Designing a minibinder for a helix-turn-helix domain

The target is a helix-turn-helix domain from Flavonifractor plautii. Its site is a largely hydrophobic surface of helices and loops, with charged side chains nearby.

Target sequence: MADYPKQLRERITKFREQKGVSESRMSRELGQSKCYLQQISSGKTLPSMGAFFRICEYLETLPIEFFWDDGIDSIYMHELLGRVKSMTKEDADYLLMSAKYLSGRGYTSKNQI

The starting binder, 63 residues long: LDIEEYEELIDAGDDDFDFEPMAEAILDSVGSDDEDERVRVLSIVFTLLFRRWRRRRRRRRRR

The binder's second and third helices lie against target Tyr4, Met49, Phe53 and Phe67, while an acidic loop approaches target Arg54. Every structure and every effect on binding described here is computed, not measured. Each trial alters the incumbent, the best design so far.

We begin with binder Phe19 to Glu. In the second helix, its ring nestles among target Tyr4, Leu8, Met49, Phe52 and Phe67. Is this variant predicted to bind more tightly than the incumbent? No, far more weakly, and we keep the starting design. No reliable bound arrangement emerges, probably because a charge is costly to bury in this oily pocket.

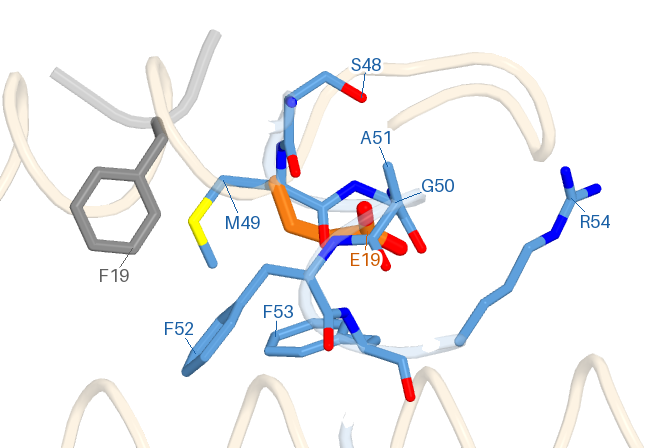
Binder Phe19 to Glu, overlaid on the earlier pose near target Met49 and Phe52, with the old side chain gray, the new orange and target residues blue. The close-ups each come from a single predicted structure, whose polar contacts are dashed; some don't hold up in repeat predictions, and the text doesn't count them.

Now take binder Leu27 to Val, Ser29 to Ala, Gly31 to Asn and Val45 to Met. Leu27 rests on target Tyr4 and Val45 on target Leu96; Ser29 grazes target Ser103, to which Gly31 makes a backbone hydrogen bond. Is predicted binding gained or reduced? Greatly reduced, so the incumbent stays. The binder cannot be placed with confidence. Disturbed packing or lost loop flexibility could be responsible.

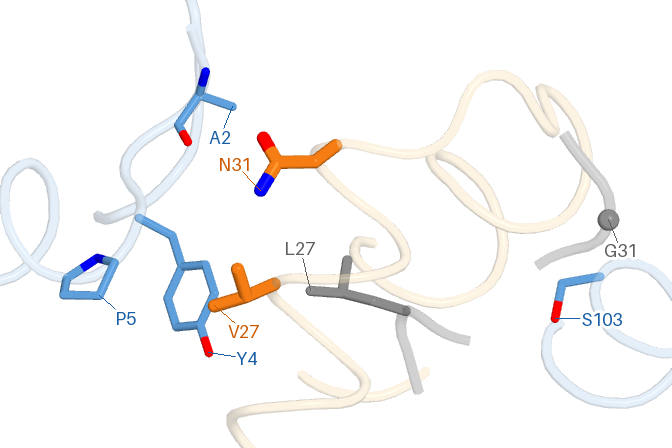
Binder Leu27 to Val and Gly31 to Asn, overlaid on the earlier pose near target Tyr4 and Ser103.

Binder Ser43, in the third helix, presses against target Ile64 and Phe67. Does Ser43 to Gly give the target a stronger predicted partner? Yes, and it becomes the incumbent. Glycine only brushes those residues, while binder Val39 gains contact with target Tyr4 and binder Leu48 leaves target Val84. Removing a hydroxyl from a tight, nonpolar spot may let the helix settle better.

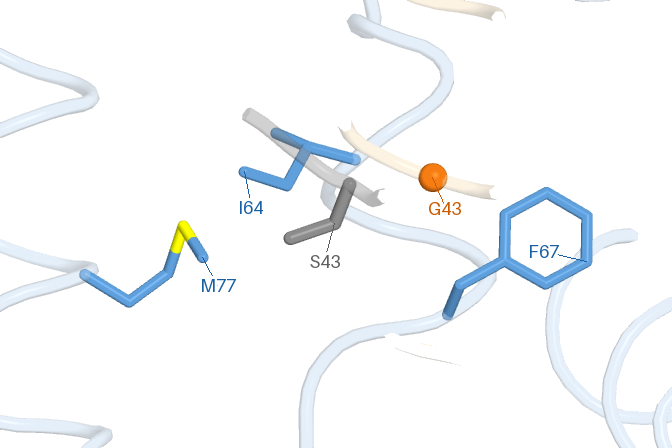
Binder Ser43 to Gly beside target Ile64 and Phe67.

Consider binder Asp18 to Leu, Glu35 to Asp, Phe46 to Gln and Phe50 to His. Asp18 skims target Met49, Glu35 meets target Ala2, and the two rings cover a patch including target Phe53, Pro63 and Phe67. Is this set likely to harm binding? Yes, the predicted harm is large, and we discard it. No dependable complex results, plausibly because two hydrophobic contacts turn polar at once.

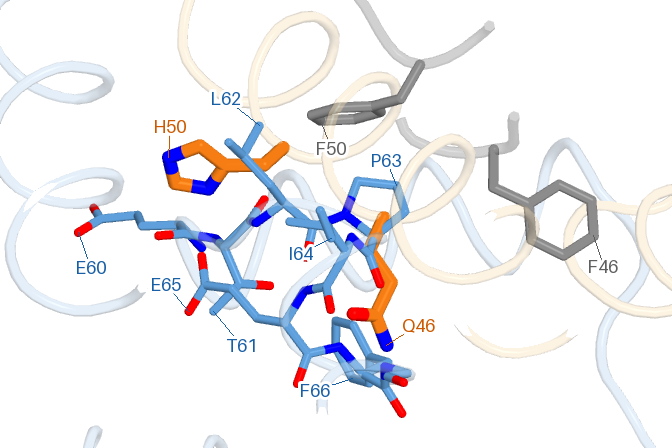
Binder Phe50 to His and Phe46 to Gln, overlaid on the earlier pose near target Leu62, Pro63 and Phe67.

Next come binder Phe17 to Leu and Trp53 to Val. The loop residue Phe17 holds target Met49 through packing and a backbone hydrogen bond; Trp53 spans target Phe53, Arg54 and Glu57. Does the variant retain, exceed or fall short of the incumbent's predicted binding? It falls far short and is dropped. Its position on the target is uncertain; the smaller side chains probably cannot cover what the rings do.

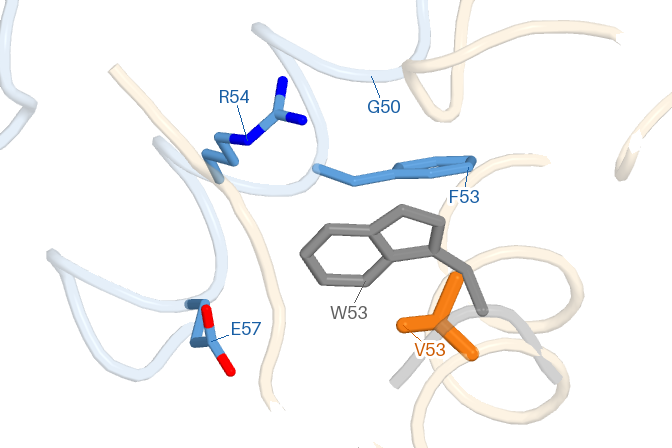
Binder Trp53 to Val, overlaid on the earlier pose near target Phe53, Arg54 and Glu57.

In the binder's third helix, Glu37 brushes target Gly106 and Leu48 leans on target Leu96. Do Glu37 to Gln and Leu48 to Ala improve predicted binding? No, it is about the same, and the incumbent stands. Gln37 grazes target Tyr107 and Ala48 has no lasting contact, suggesting that this leucine contributes little.

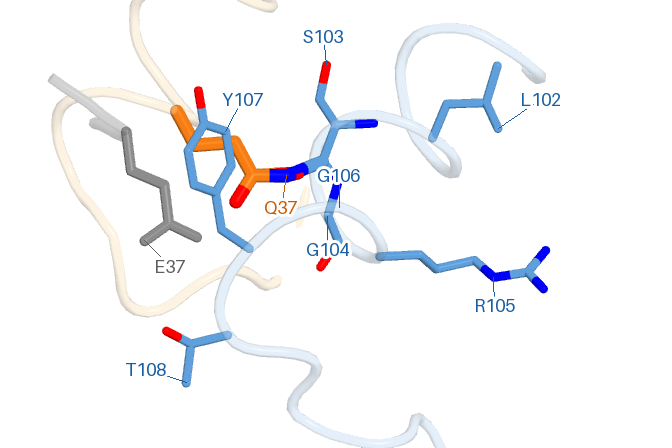
Binder Glu37 to Gln near target Gly106 and Tyr107.

Try binder Glu35 to Asp, Asp36 to Arg, Val39 to Leu and Phe46 to Leu. On the target, the old residues respectively meet Ala2; the like-charged Asp69; Ala2, Tyr4 and Phe67; and Met49, Pro63 and Phe67. Is modelled binding tighter? Yes, and all four changes carry forward. Asp35 hydrogen-bonds to the backbone of target Met1 and Ala2, and Arg36 lies against target Asp69. Leu39 keeps the same partners, while Leu46 retains target Pro63 and Phe67. Relieving charge repulsion while preserving hydrophobic contact may explain the gain, though no change is tested alone.

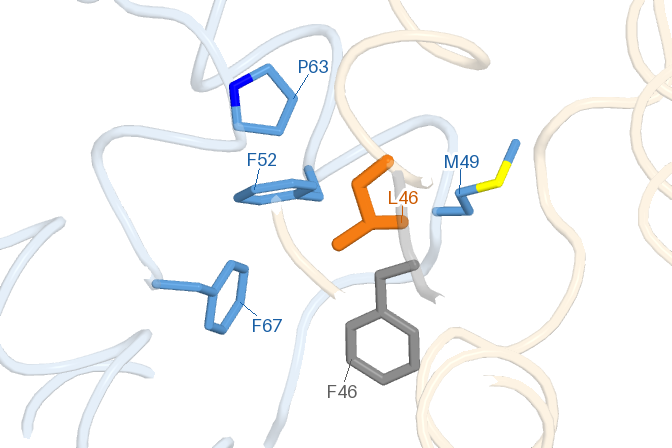
Binder Phe46 to Leu near target Met49, Pro63 and Phe67.

Binder Val30, in a loop, touches target Ser103, and Gly43 skims target Pro63, Ile64 and Phe67. Is binding gained or reduced with Val30 to Pro and Gly43 to Ala? Reduced, by prediction, so neither is kept. Pro30 grazes target Gly104, Ala43 presses on target Ile64 and Phe67, and binder Glu24 and Leu42 lose contacts with target Tyr4. The added methyl may prop the helix away, or proline may distort the loop.

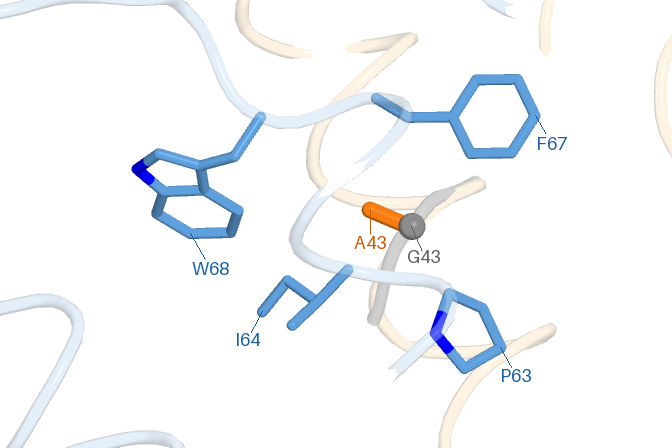
Binder Gly43 to Ala beside target Ile64 and Phe67.

Take binder Arg38 to His and Leu49 to Phe. Arg38 scarcely reaches target Ala2, while Leu49 sits against target Phe53. Should we expect a stronger partner? No, an equivalent one in the prediction, so the incumbent remains. Both new residues keep those contacts, though a few others slip away. The larger ring apparently adds little over leucine.

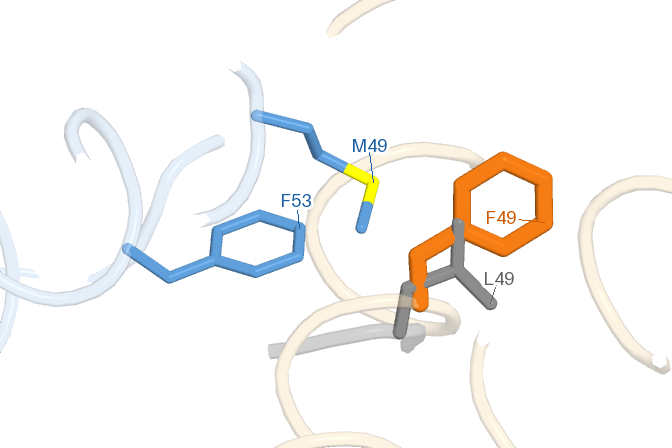
Binder Leu49 to Phe near target Met49 and Phe53.

Binder Phe19 now contacts target Tyr4, Leu8 and Phe52, and binder Leu42 contacts target Tyr4 and Phe67. Are Phe19 to Met and Leu42 to Pro likely to be harmful? Yes, predicted binding is far weaker, and we drop them. Met19 lies against target Pro47, Met49 and Phe52, and Pro42 makes no stable contact. Both positions thus let go of target Tyr4, and proline probably also disrupts the third helix.

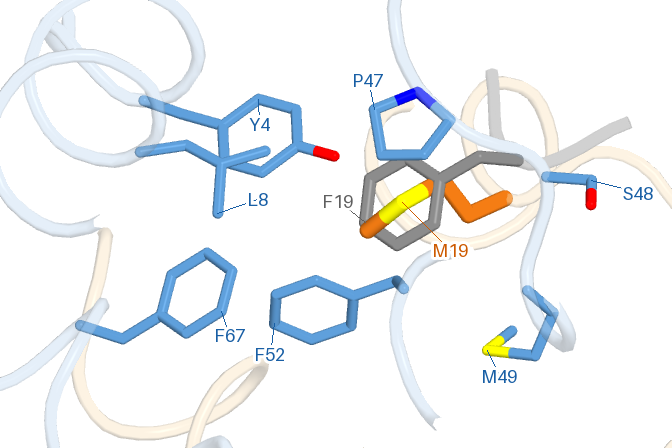
Binder Phe19 to Met among target Tyr4, Leu8, Met49 and Phe52.

Now change binder Glu37 to Arg and Phe50 to Trp. Glu37 has no regular partner, while Phe50 touches target Phe53, Cys56, Glu57, Leu62 and Pro63. Does this retain, exceed or fall short of the incumbent's computed binding? It retains it, without displacing the incumbent. Arg37 brushes target Ser103, and Trp50 keeps target Phe53, Leu62 and Pro63, so another large aromatic seems to serve.

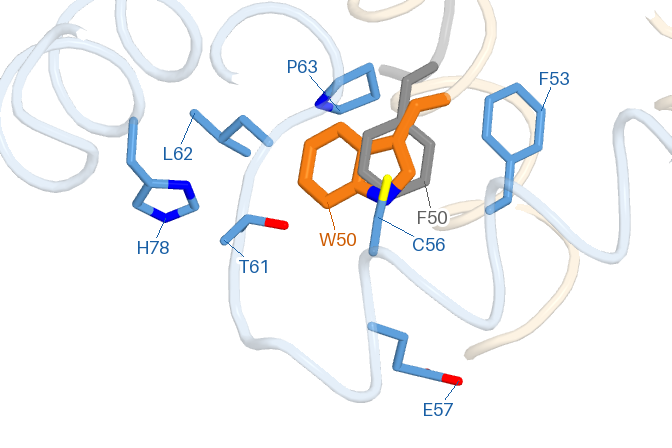
Binder Phe50 to Trp near target Phe53, Leu62 and Pro63.

This trial combines binder Ser29 to Gln, Leu39 to Asp, Leu48 to Ile and Leu49 to Gly. Ser29 has no persistent contact. On the target, the leucines respectively meet Ala2, Tyr4 and Phe67; Ala92, Leu95 and Leu96; and Phe53. Is this a predicted improvement? No, a regression, and it is set aside. Gln29 grazes target Ser103 and Ile48 keeps both target leucines. Asp39 sits against target Phe67 near the negative target Asp69, and Gly49 hardly reaches target Phe53. Misplaced charge and lost packing are both plausible causes.

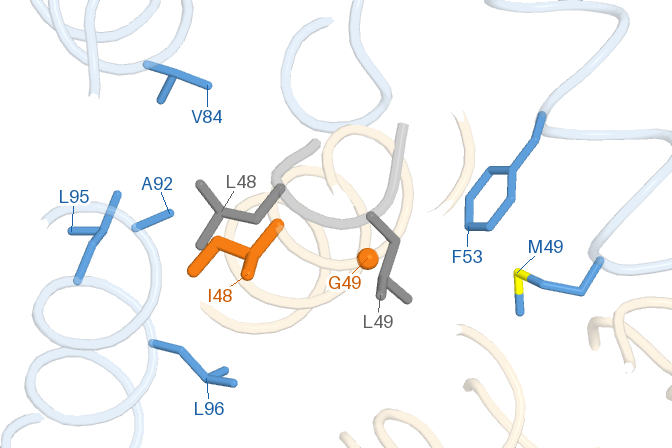
Binder Leu48 to Ile and Leu49 to Gly near target Phe53, Leu95 and Leu96.

Binder Asp35 hydrogen-bonds to the backbone of target Met1 and Ala2, while binder Glu37 lacks a steady partner. Do Asp35 to Glu and Glu37 to Val tighten predicted binding? No, it is essentially unchanged, and the incumbent holds. Glu35 merely brushes target Met1, and Val37 finds no partner either. Those hydrogen bonds therefore seem an unlikely source of the earlier gain.

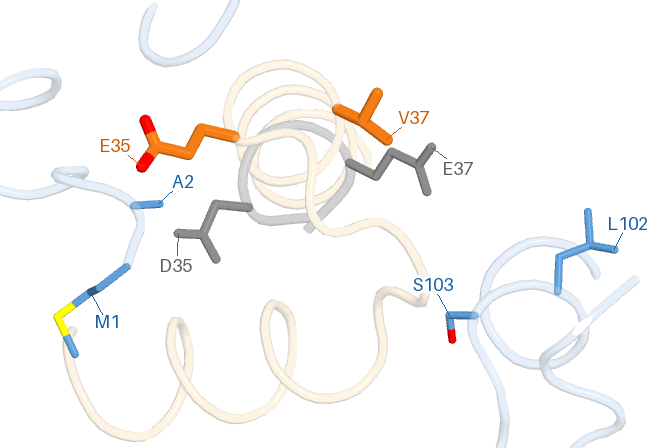
Binder Asp35 to Glu and Glu37 to Val near target Met1, Ala2 and Ser103.

In the binder's acidic loop, Asp16 hydrogen-bonds to target Ser48; in its second helix, Met22 touches target Met49. Is predicted binding gained or reduced with Asp16 to Glu and Met22 to Val? Gained, giving a new incumbent. Both contacts survive, and Glu16 adds a salt bridge to target Arg54. Glutamate's longer reach is a likely reason, although Val22 may contribute.

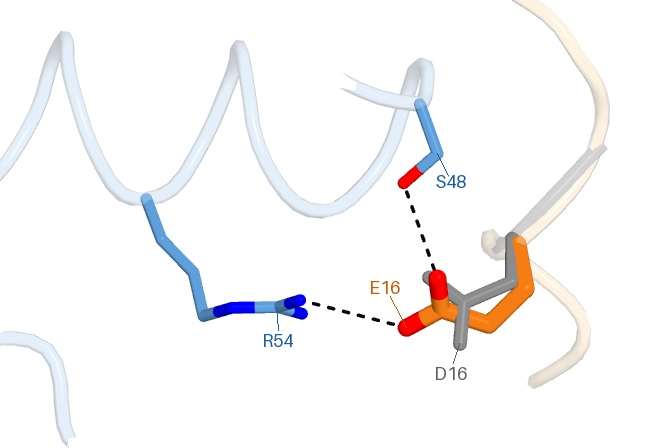
Binder Asp16 to Glu near target Ser48 and Arg54, with the old binder overlaid on the new pose.

Consider binder Glu16 to Gln, Phe17 to Tyr, Arg36 to Glu and Leu49 to Ala. Their target partners are, in order, Ser48 with Arg54, Met49, Asp69 and Phe53. Does the target get a stronger predicted partner? No, a much weaker one, which we discard. Gln16 loses its partners, Tyr17 keeps only the backbone hydrogen bond, and Glu36 brings like charge near target Asp69; Ala49 still touches target Phe53. Poorer charge pairing and a loosened loop probably act together.

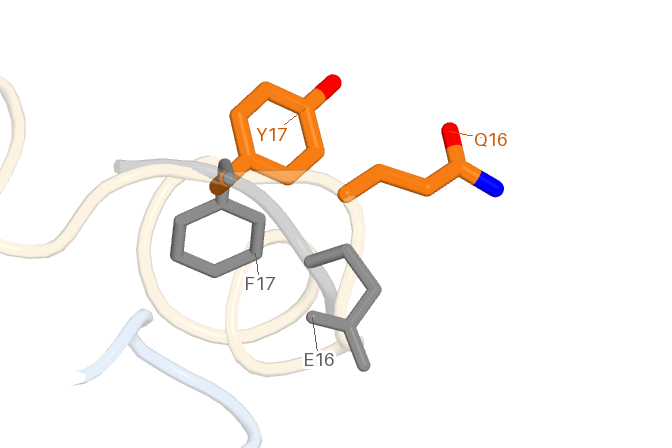
Binder Phe17 to Tyr and Glu16 to Gln, with the old binder overlaid on the new pose.

Binder Ile10, in the first helix, grazes target Phe53, and binder Phe17 holds target Met49. Are Ile10 to Leu and Phe17 to Val likely to harm binding? Yes, it is predicted to weaken, so the incumbent stays. Leu10 meets target Met49 and Phe53, and Val17 keeps both packing and backbone bond. Yet binder Asp15 loses target Gly50, which now bonds to binder Asp14, and Glu16 loses its bond to target Ser48. The loop may have shifted unfavorably.

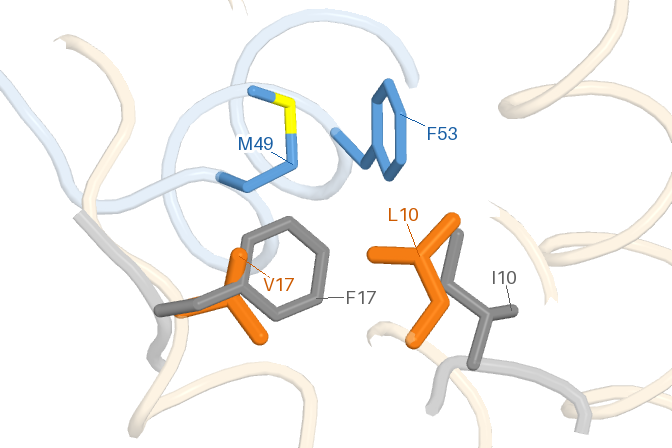
Binder Phe17 to Val and Ile10 to Leu near target Met49 and Phe53, with the old binder overlaid on the new pose.

The best design carries Asp16 to Glu, Met22 to Val, Glu35 to Asp, Asp36 to Arg, Val39 to Leu, Ser43 to Gly and Phe46 to Leu. It is predicted to bind far better than the start, with a confidently modelled interface.

Its sequence: LDIEEYEELIDAGDDEFDFEPVAEAILDSVGSDDDRERLRVLGIVLTLLFRRWRRRRRRRRRR

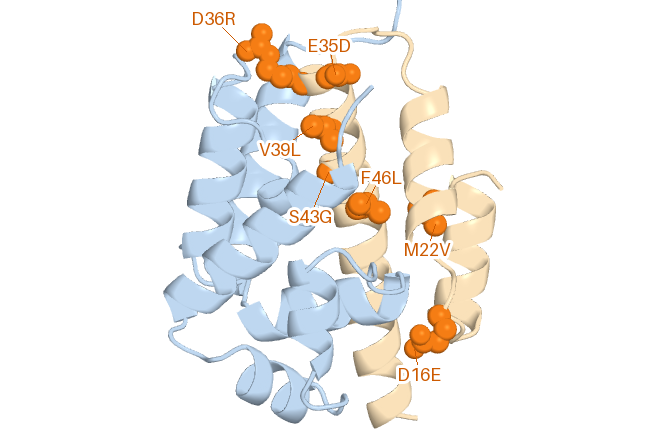
The final complex, with the target pale blue, the binder pale orange and side chains that differ from the start as orange spheres.

What, then, does this target want? The predictions favor hydrophobic cover for target Tyr4, Met49, Phe53, Pro63 and Phe67. The binder supplies it with Phe19, leucines at 39, 42 and 46, and large aromatics at 50 and 53, with glycine at the close approach of position 43. They also favor binder Phe17 in a loop bonded to the target's backbone, acids at 15 and 16 facing target Arg54, and arginine over an acid at 36, beside target Asp69. Binder positions 35, 37, 38 and 48 appear tolerant.

The predictions argue against polar or charged side chains at binder positions 19, 39, 46 and 50, proline within the third helix, and replacing Phe17. Only Phe19 to Glu and Ser43 to Gly are tested alone, so the other preferences remain inferences from changes made together.